# Tracing a minibinder across a lysozyme inhibitor domain

The target is a C-type lysozyme inhibitor domain-containing protein: MKMWTLAKMSVAAAALSFAASAASASEITIKLPDSVKVSTNSILYKCGAKDLSVTYYNAGDISLAKLELEDETVVASNVISGSGAKYAGSVYIWWTKGKTASLYNLIDNPEEDKPISCVEQ

The starting binder has 79 residues: NNSKNQIPGGISYIQFLLNIFMQQIIQLFKELKRRGYSKEEIYRILLEEIEAVFKKYGVSEEEQRKFIETFERYFRKNA

Computed backbone of the complex, before any changes:
Amino acid sequence: MKMWTLAKMSVAAAALSFAASAASASEITIKLPDSVKVSTNSILYKCGAKDLSVTYYNAGDISLAKLELEDETVVASNVISGSGAKYAGSVYIWWTKGKTASLYNLIDNPEEDKPISCVEQ
Amino acid sequence: NNSKNQIPGGISYIQFLLNIFMQQIIQLFKELKRRGYSKEEIYRILLEEIEAVFKKYGVSEEEQRKFIETFERYFRKNA
């Protein structure tokens, strides 16, 4: 029986290199070169009967979407997509195309065929 | 203006880590299934990796419980 390890899962290590005690819940700061501009933009979406606030962070090649879901906040990282902007975090996929977006919960929709449709307000 | 060369605050370090880590767990799950590991072995391998990360980064009991609950929901639906 083989044990597969992602012991080389150091891809997120840069964001985790700051030592924080177990008692600390303080935010972290990712330092970037002086030439990199940072933008932050919050957009409210209507997703059926519910609202979803999404904050986009863009800084050079870094692109994040913070999703304010009903019971949790999720930070999703931009991933390669054929069109639009696709973000992945936790069990969620957030995929934007223009003023519309799709929210996938991979627990309930592992085949990614029935997203929740959302529209920019 | 945005004169700071850093991503603005409001993002918990542990929350960010665990959100990325969950996606990595999902990818490892898919790879182990592709390699033909049994459902029981996949569960054991993944839980061992999860517990190692909790220990390494001192993840609080509350955050551990939330992560495990989410992982187990994913595993039940997809294993």
């Amino acid at each position: 029986m083989k044990m597969w390890t992602l012991a080389k899962m150091s891809v997120a290590a840069a964001a985790l290199s700051f030592a924080a005690s177990a008692a600390s819940a303080s935010e972290i700061t990712i330092k970037l070169p002086d030439s990199v501009k940072v933008s932050t933009n919050s957009i409210l979406y209507k997703c059926g009967a519910k609202d979803l606030s999404v904050t986009y962070y863009n800084a050079g090649d870094i692109s994040l979407a913070k999703l304010e879901l009903e019971d949790e906040t999720v930070v999703a990282s931009n991933v390669i997509s054929g069109s639009g902007a696709k973000y992945a975090g936790s069990v969620y996929i957030w995929w934007t195309k223009g003023k519309t977006a799709s929210l996938y919960n991979l627990i309930d929709n592992p085949e990614e065929d029935k997203p929740i449709s959302c529209v920019e307000q | 203006n945005n004169s700071k060369n850093q991503i603005p605050g409001g993002i918990s370090y542990i929350q960010f880590l665990l959100n990325i880590f969950m996606q990595q767990i999902i990818q490892l799950f898919k790879e182990l299934k592709r390699r033909g590991y049994s459902k029981e072995e996949i569960y054991r391998i993944l839980l061992e990796e999860i517990e190692a990360v909790f220990k390494k980064y001192g993840v609080s009991e509350e955050e551990q419980r939330k992560f495990i609950e989410t992982f187990e929901r994913y595993f039940r639906k997809n294993a």

The binder's N-terminal loop and short strand lie near target Thr29, Leu32 and Tyr57. Its first helix crosses a nonpolar patch at target Leu64 and Val75, then passes the Ser90–Val91 loop. Its third helix reaches target Leu106 and Ile107.

All structures and shifts in binding here are computed, and none has been checked by experiment. Every change is to the binder, and the starting design serves as the first lead.

## 1. F16Y, N19V, E41D

Together, F16Y, N19V and E41D give a large predicted loss. Binder Phe16 normally rests on target Leu64 and Val75, Asn19 hydrogen-bonds to the backbone of target Val75 and Ser90, and Glu41 has no steady partner. The mutant cannot be placed reliably. A buried hydroxyl at 16 or the missing amide at 19 could be responsible.

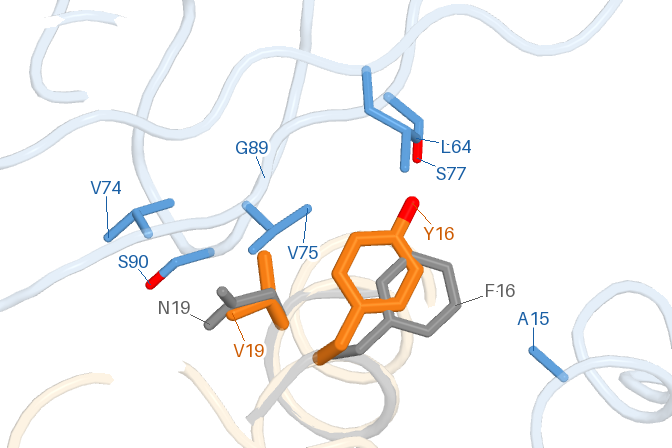
F16Y and N19V are overlaid on the earlier pose near target Leu64, Val75 and Ser90, with old side chains gray, new ones orange and target residues blue. In every panel, a dashed line is a polar contact in that particular model; some don't hold up in repeat predictions, and the text doesn't count them.

## 2. I26Y, E41D, E49I

The combination of I26Y, E41D and E49I is predicted to weaken binding greatly. In the lead, binder Ile26 sits against target Val91 and Leu106, while Glu49 only grazes target Trp4 and Thr5. No dependable pose emerges. Tyrosine may be too bulky for the space isoleucine fills, though its effect is not isolated.

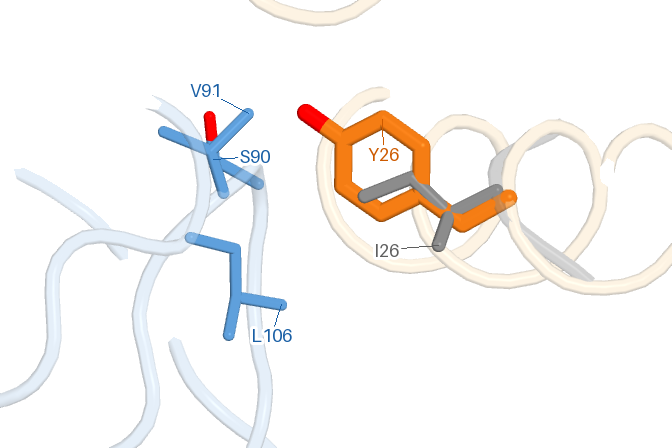
I26Y is overlaid on the earlier pose beside target Val91 and Leu106.

## 3. P8S, N19W, N78L

With P8S, N19W and N78L, the design is far inferior by the score. Binder Pro8 had leaned on target Tyr57, and Asn78 had brushed target Leu106 and Pro110. The new arrangement is uncertain, but a large indole would plausibly struggle to fit where Asn19 meets the target backbone.

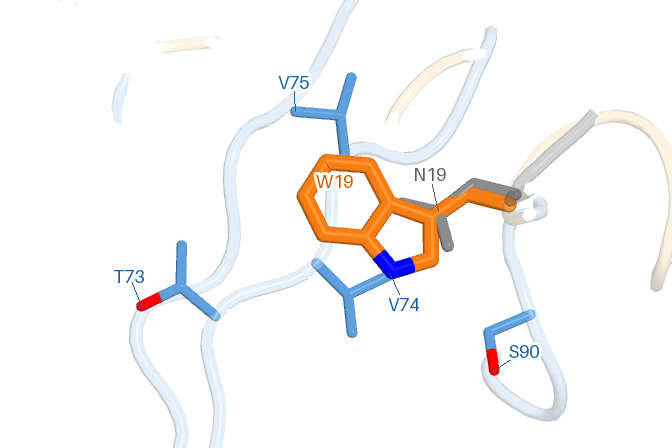
N19W is shown with target Val74, Val75 and Ser90.

## 4. F16Q

F16Q alone brings a large predicted loss. The aromatic ring that covered target Leu64 and Val75 becomes a flexible, polar side chain, and the model no longer settles on a pose. Since nothing else changes, position 16 clearly matters, probably because this patch needs a nonpolar cover.

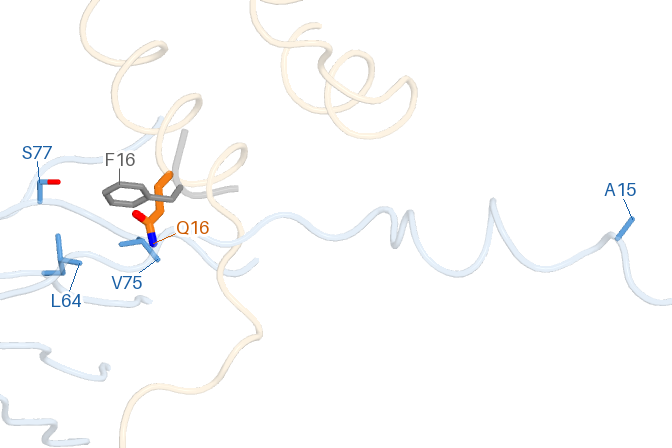
F16Q is shown against target Leu64 and Val75.

## 5. I20L, F21L

I20L with F21L is predicted to strengthen binding, and this mutant becomes the current lead. Binder residue 20 skims target Ser77 before and after, while residue 21 gives up a faint contact with target Met9. Elsewhere, binder Ile7 gains packing against target Ile30, and Asn19 against target Ser90. The changed residues' own contacts do not explain the gain; leucine's preference for helices may help.

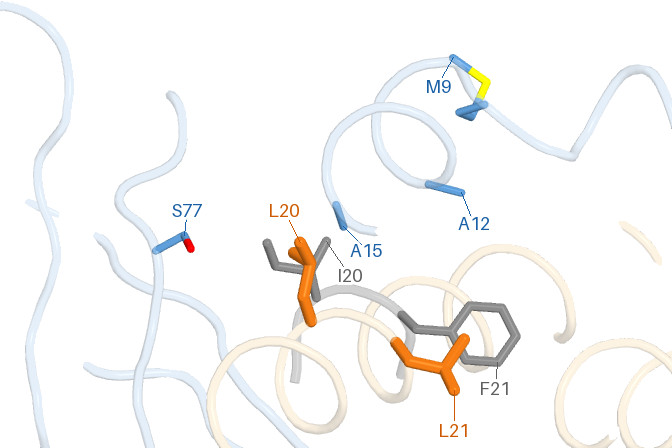
I20L and F21L are shown near target Met9 and Ser77.

## 6. G9A, Y74R

Pairing G9A with Y74R is predicted to weaken binding sharply. Binder Gly9 had lain just within reach of target Glu27 and Tyr57, and Tyr74 had packed against target Leu106 and Ile107. The mutant has no trustworthy pose. A charge beside those aliphatic side chains is a reasonable suspect, although alanine may contribute.

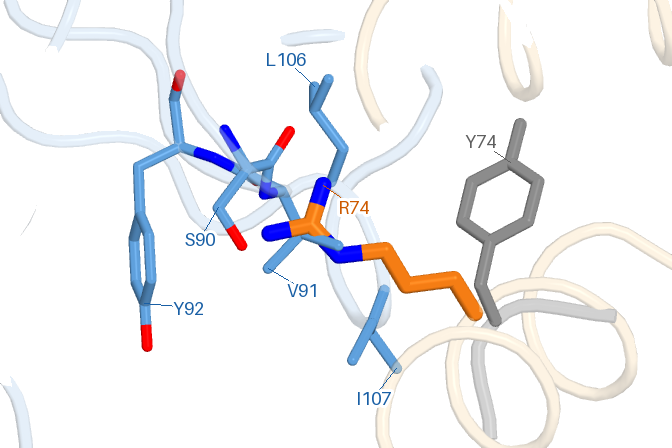
Y74R is overlaid on the earlier pose beside target Leu106 and Ile107.

## 7. K4Y, L17Q, N19Y

K4Y, L17Q and N19Y produce a large predicted loss. In the current lead, binder Lys4 hardly reaches target Val38, Leu17 meets target Leu16, and Asn19 nestles among target Val74, Gly89 and Ser90. The mutant's placement is unresolved. Polarity at 17 and crowding at 19 are both possible causes.

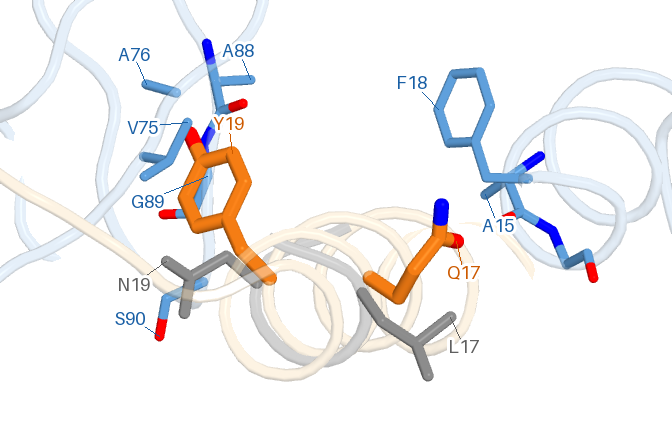
N19Y and L17Q are overlaid on the earlier pose near target Leu16, Val75 and Ser90.

## 8. P8D, Y13K, Y74F

The mutant carrying P8D, Y13K and Y74F is superior by the score and takes over as the current lead. Binder Asp8 only grazes target Thr29 and Tyr57, where proline had packed against target Val38 and Tyr57. Lys13 keeps tyrosine's contact with target Ile28 and trades target Ala20 for Ala22. Phe74 still covers target Leu106 and Ile107, so that contact needs no hydroxyl.

Binder Ile7 gains a backbone hydrogen bond with target Ile30, and Lys30 bonds to the backbone of target Pro110, while binder Asn5 and Gly10 lose contacts. Removing proline may ease strand pairing, but no single change can claim the credit.

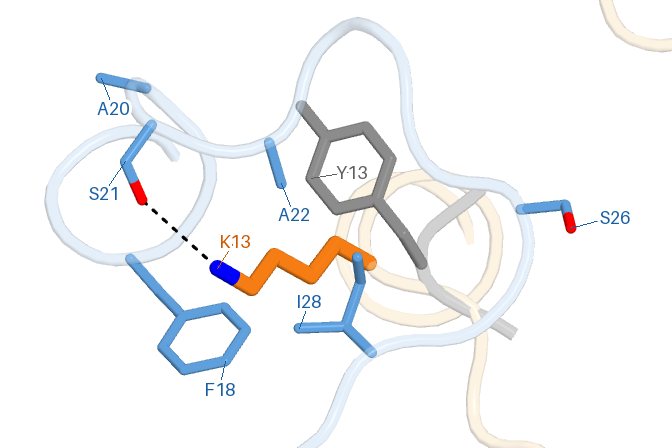
Y13K is shown with target Ala20, Ala22 and Ile28.

## 9. D8S, N19H, M22W

Combining D8S, N19H and M22W leaves the design far inferior by the score. Binder Asp8 had made little contact, but Asn19 and Met22 had both lain against target Ser90, with Met22 also touching target Val91. No convincing complex is found. Rings at both positions may overcrowd this loop.

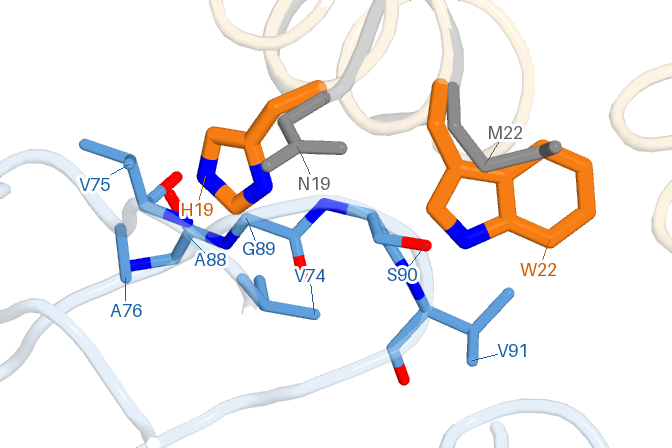
N19H and M22W are overlaid on the earlier pose near target Val75, Ser90 and Val91.

## 10. Y37M, E41Q, E48D

Y37M, E41Q and E48D leave predicted binding about level, so the current lead stays. Binder residue 37 loses its packing against target Met3, residue 48 loses a glancing contact with target Trp4, and residue 41 remains unengaged. These contacts with the target's N-terminus appear to contribute little.

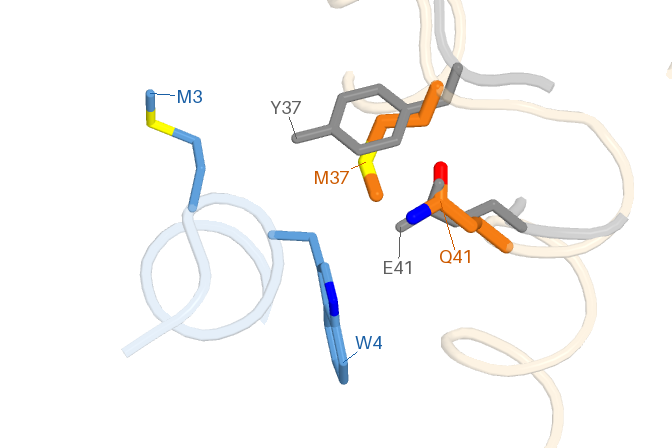
Y37M and E41Q are shown near target Met3 and Trp4.

## 11. N19H, L20I

For N19H with L20I, the predicted loss is large. Binder His19 preserves asparagine's packing and its hydrogen bonds to target Val75 and Ser90, and Ile20 still skims target Ser77. Elsewhere, binder Asp8 gains a bond to target Thr29, but Ile11, Gln15 and Phe16 lose contacts with target Tyr57, Thr73 and Phe18, respectively. The helix may sit less well, though local contacts do not account for so steep a drop.

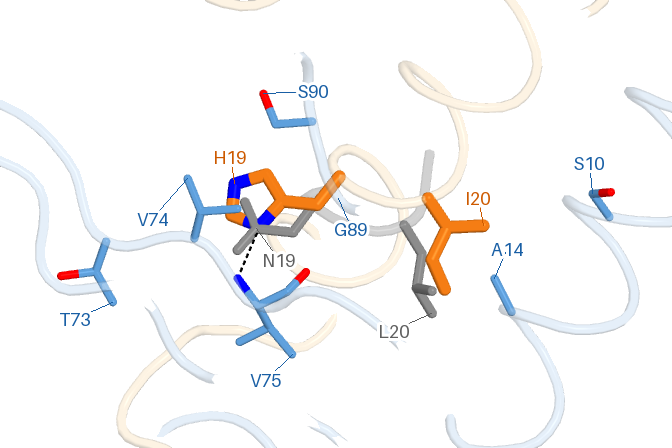
N19H and L20I are shown with target Val74, Val75 and Ser90.

## 12. Q6T, Q23P

Q6T plus Q23P is predicted to weaken binding. Binder Thr6 keeps glutamine's contacts with target Thr29 and Lys31. Pro23 still touches target Ala88 and Gly89 but cannot make glutamine's hydrogen bonds to the backbone of target Ser90 and Tyr92. Those missing bonds, and proline's tendency to distort helices, may outweigh new packing by binder Ile7.

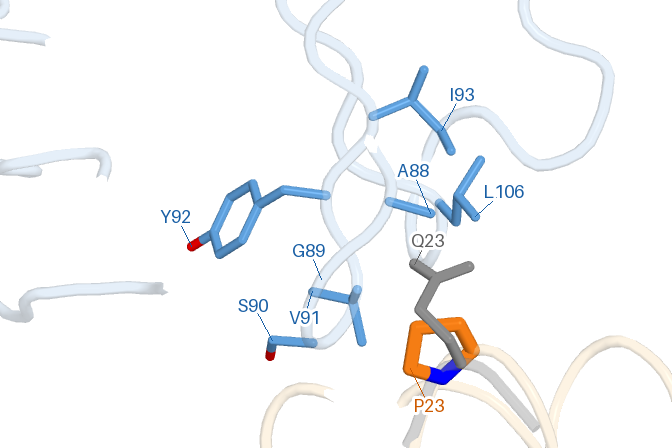
Q23P is shown beside target Ala88, Gly89, Ser90 and Tyr92.

## 13. G9L

G9L yields a predicted gain and becomes the current lead. Binder Gly9 offered only a backbone hydrogen bond to target Lys66. Leucine keeps it, adds backbone pairing with target Ile28, and packs among target Ile28, Tyr57, Leu64 and Val75. Nearby contacts rearrange, with binder Ile11 leaving target Tyr57 and Ile7 reaching target Leu32. The likely benefit is that leucine fills a hydrophobic hollow that glycine leaves open.

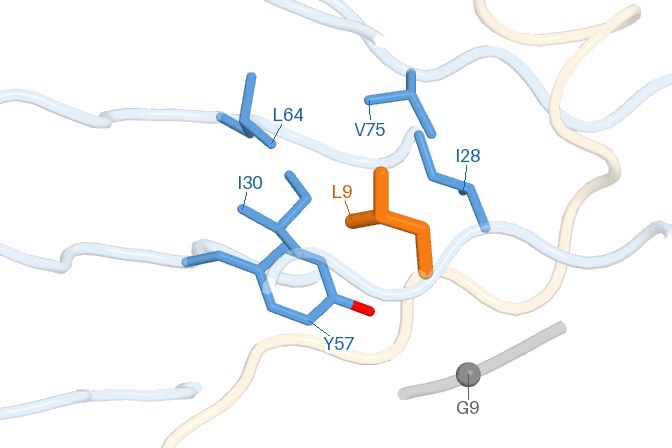
G9L is shown among target Ile28, Tyr57, Leu64 and Val75, with the old binder overlaid on the new pose.

## 14. K56E, R73E

K56E and R73E make no appreciable difference by the score, and the current lead is kept. Binder residue 56 has no steady partner in either form. Glu73 packs against target Ile107 as arginine did, despite placing a like charge near target Asp108. This contact seems to rely on the side chain's carbon stem more than its charge.

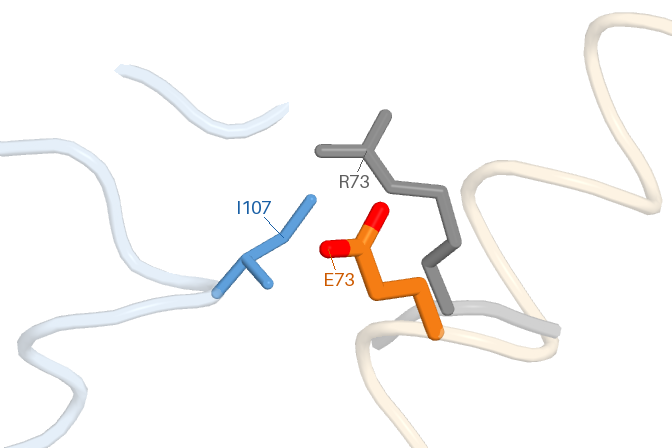
R73E is shown beside target Ile107.

## 15. L32H, E49F, R73T

With L32H, E49F and R73T, predicted binding is essentially unchanged, and the current lead holds. Binder residue 32 leaves target Trp4 and barely reaches target Met1. Phe49 exchanges a salt bridge with target Lys8 for packing against target Leu6, while Thr73 retains the contact with target Ile107. Either the lost contacts matter little or the new ones offset them.

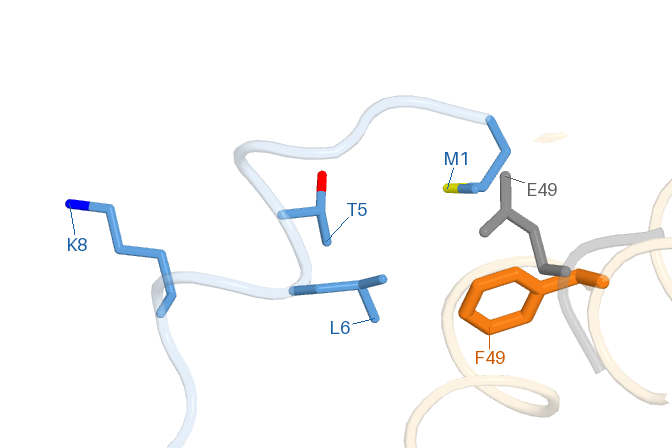
E49F is shown near target Leu6 and Lys8.

## 16. N5Y, D8G, N19S

N5Y, D8G and N19S are predicted to weaken binding substantially. Binder Tyr5 keeps backbone pairing with target Leu32 but loses asparagine's bonds to the backbone of target Pro33 and Val36, along with packing against target Asp34. Gly8 drops the hydrogen bond to target Thr29. Ser19 still bonds to target Val75 and Ser90 but no longer packs against target Val74. Several small losses may be adding up.

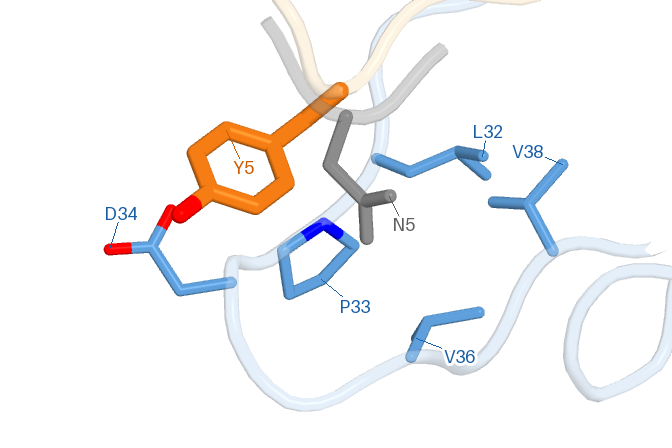
N5Y is shown with target Leu32, Pro33, Asp34 and Val36.

## The final design

The best design is mutant 13, which carries P8D, G9L, Y13K, I20L, F21L and Y74F: NNSKNQIDLGISKIQFLLNLLMQQIIQLFKELKRRGYSKEEIYRILLEEIEAVFKKYGVSEEEQRKFIETFERFFRKNA

It is far superior to the start by the score, and its interface is modelled with confidence.

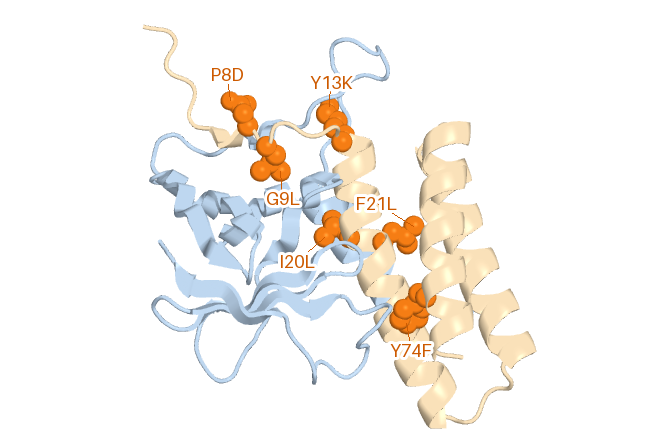
The final complex is shown with the target pale blue, the binder pale orange and side chains that differ from the start as orange spheres.

## What this target wants

The predictions favor a binder whose N-terminal segment pairs with the backbone of target Ile28, Ile30 and Leu32, supported by hydrogen bonds from binder Asn5 and Asp8. The clearest preferences are nonpolar: leucine at binder position 9 and phenylalanine at 16, covering the patch around target Ile28 and Val75. Each is supported by a single-change mutant.

Along the first helix, the models favor amides at binder positions 19 and 23, which bond to the target backbone around Val75 and Ser90. Every mutant replacing Asn19 shows a large predicted loss, although each also carries other changes. Binder Met22, Ile26 and Phe74 supply nonpolar packing against target Val91, Leu106 and Ile107.

The predictions argue against a polar side chain at 16 and, less directly, against bulky rings at 19, 22 and 26, proline at 23 and arginine at 74. Binder positions 32, 37, 41, 48, 49, 56 and 73 appear more tolerant of change.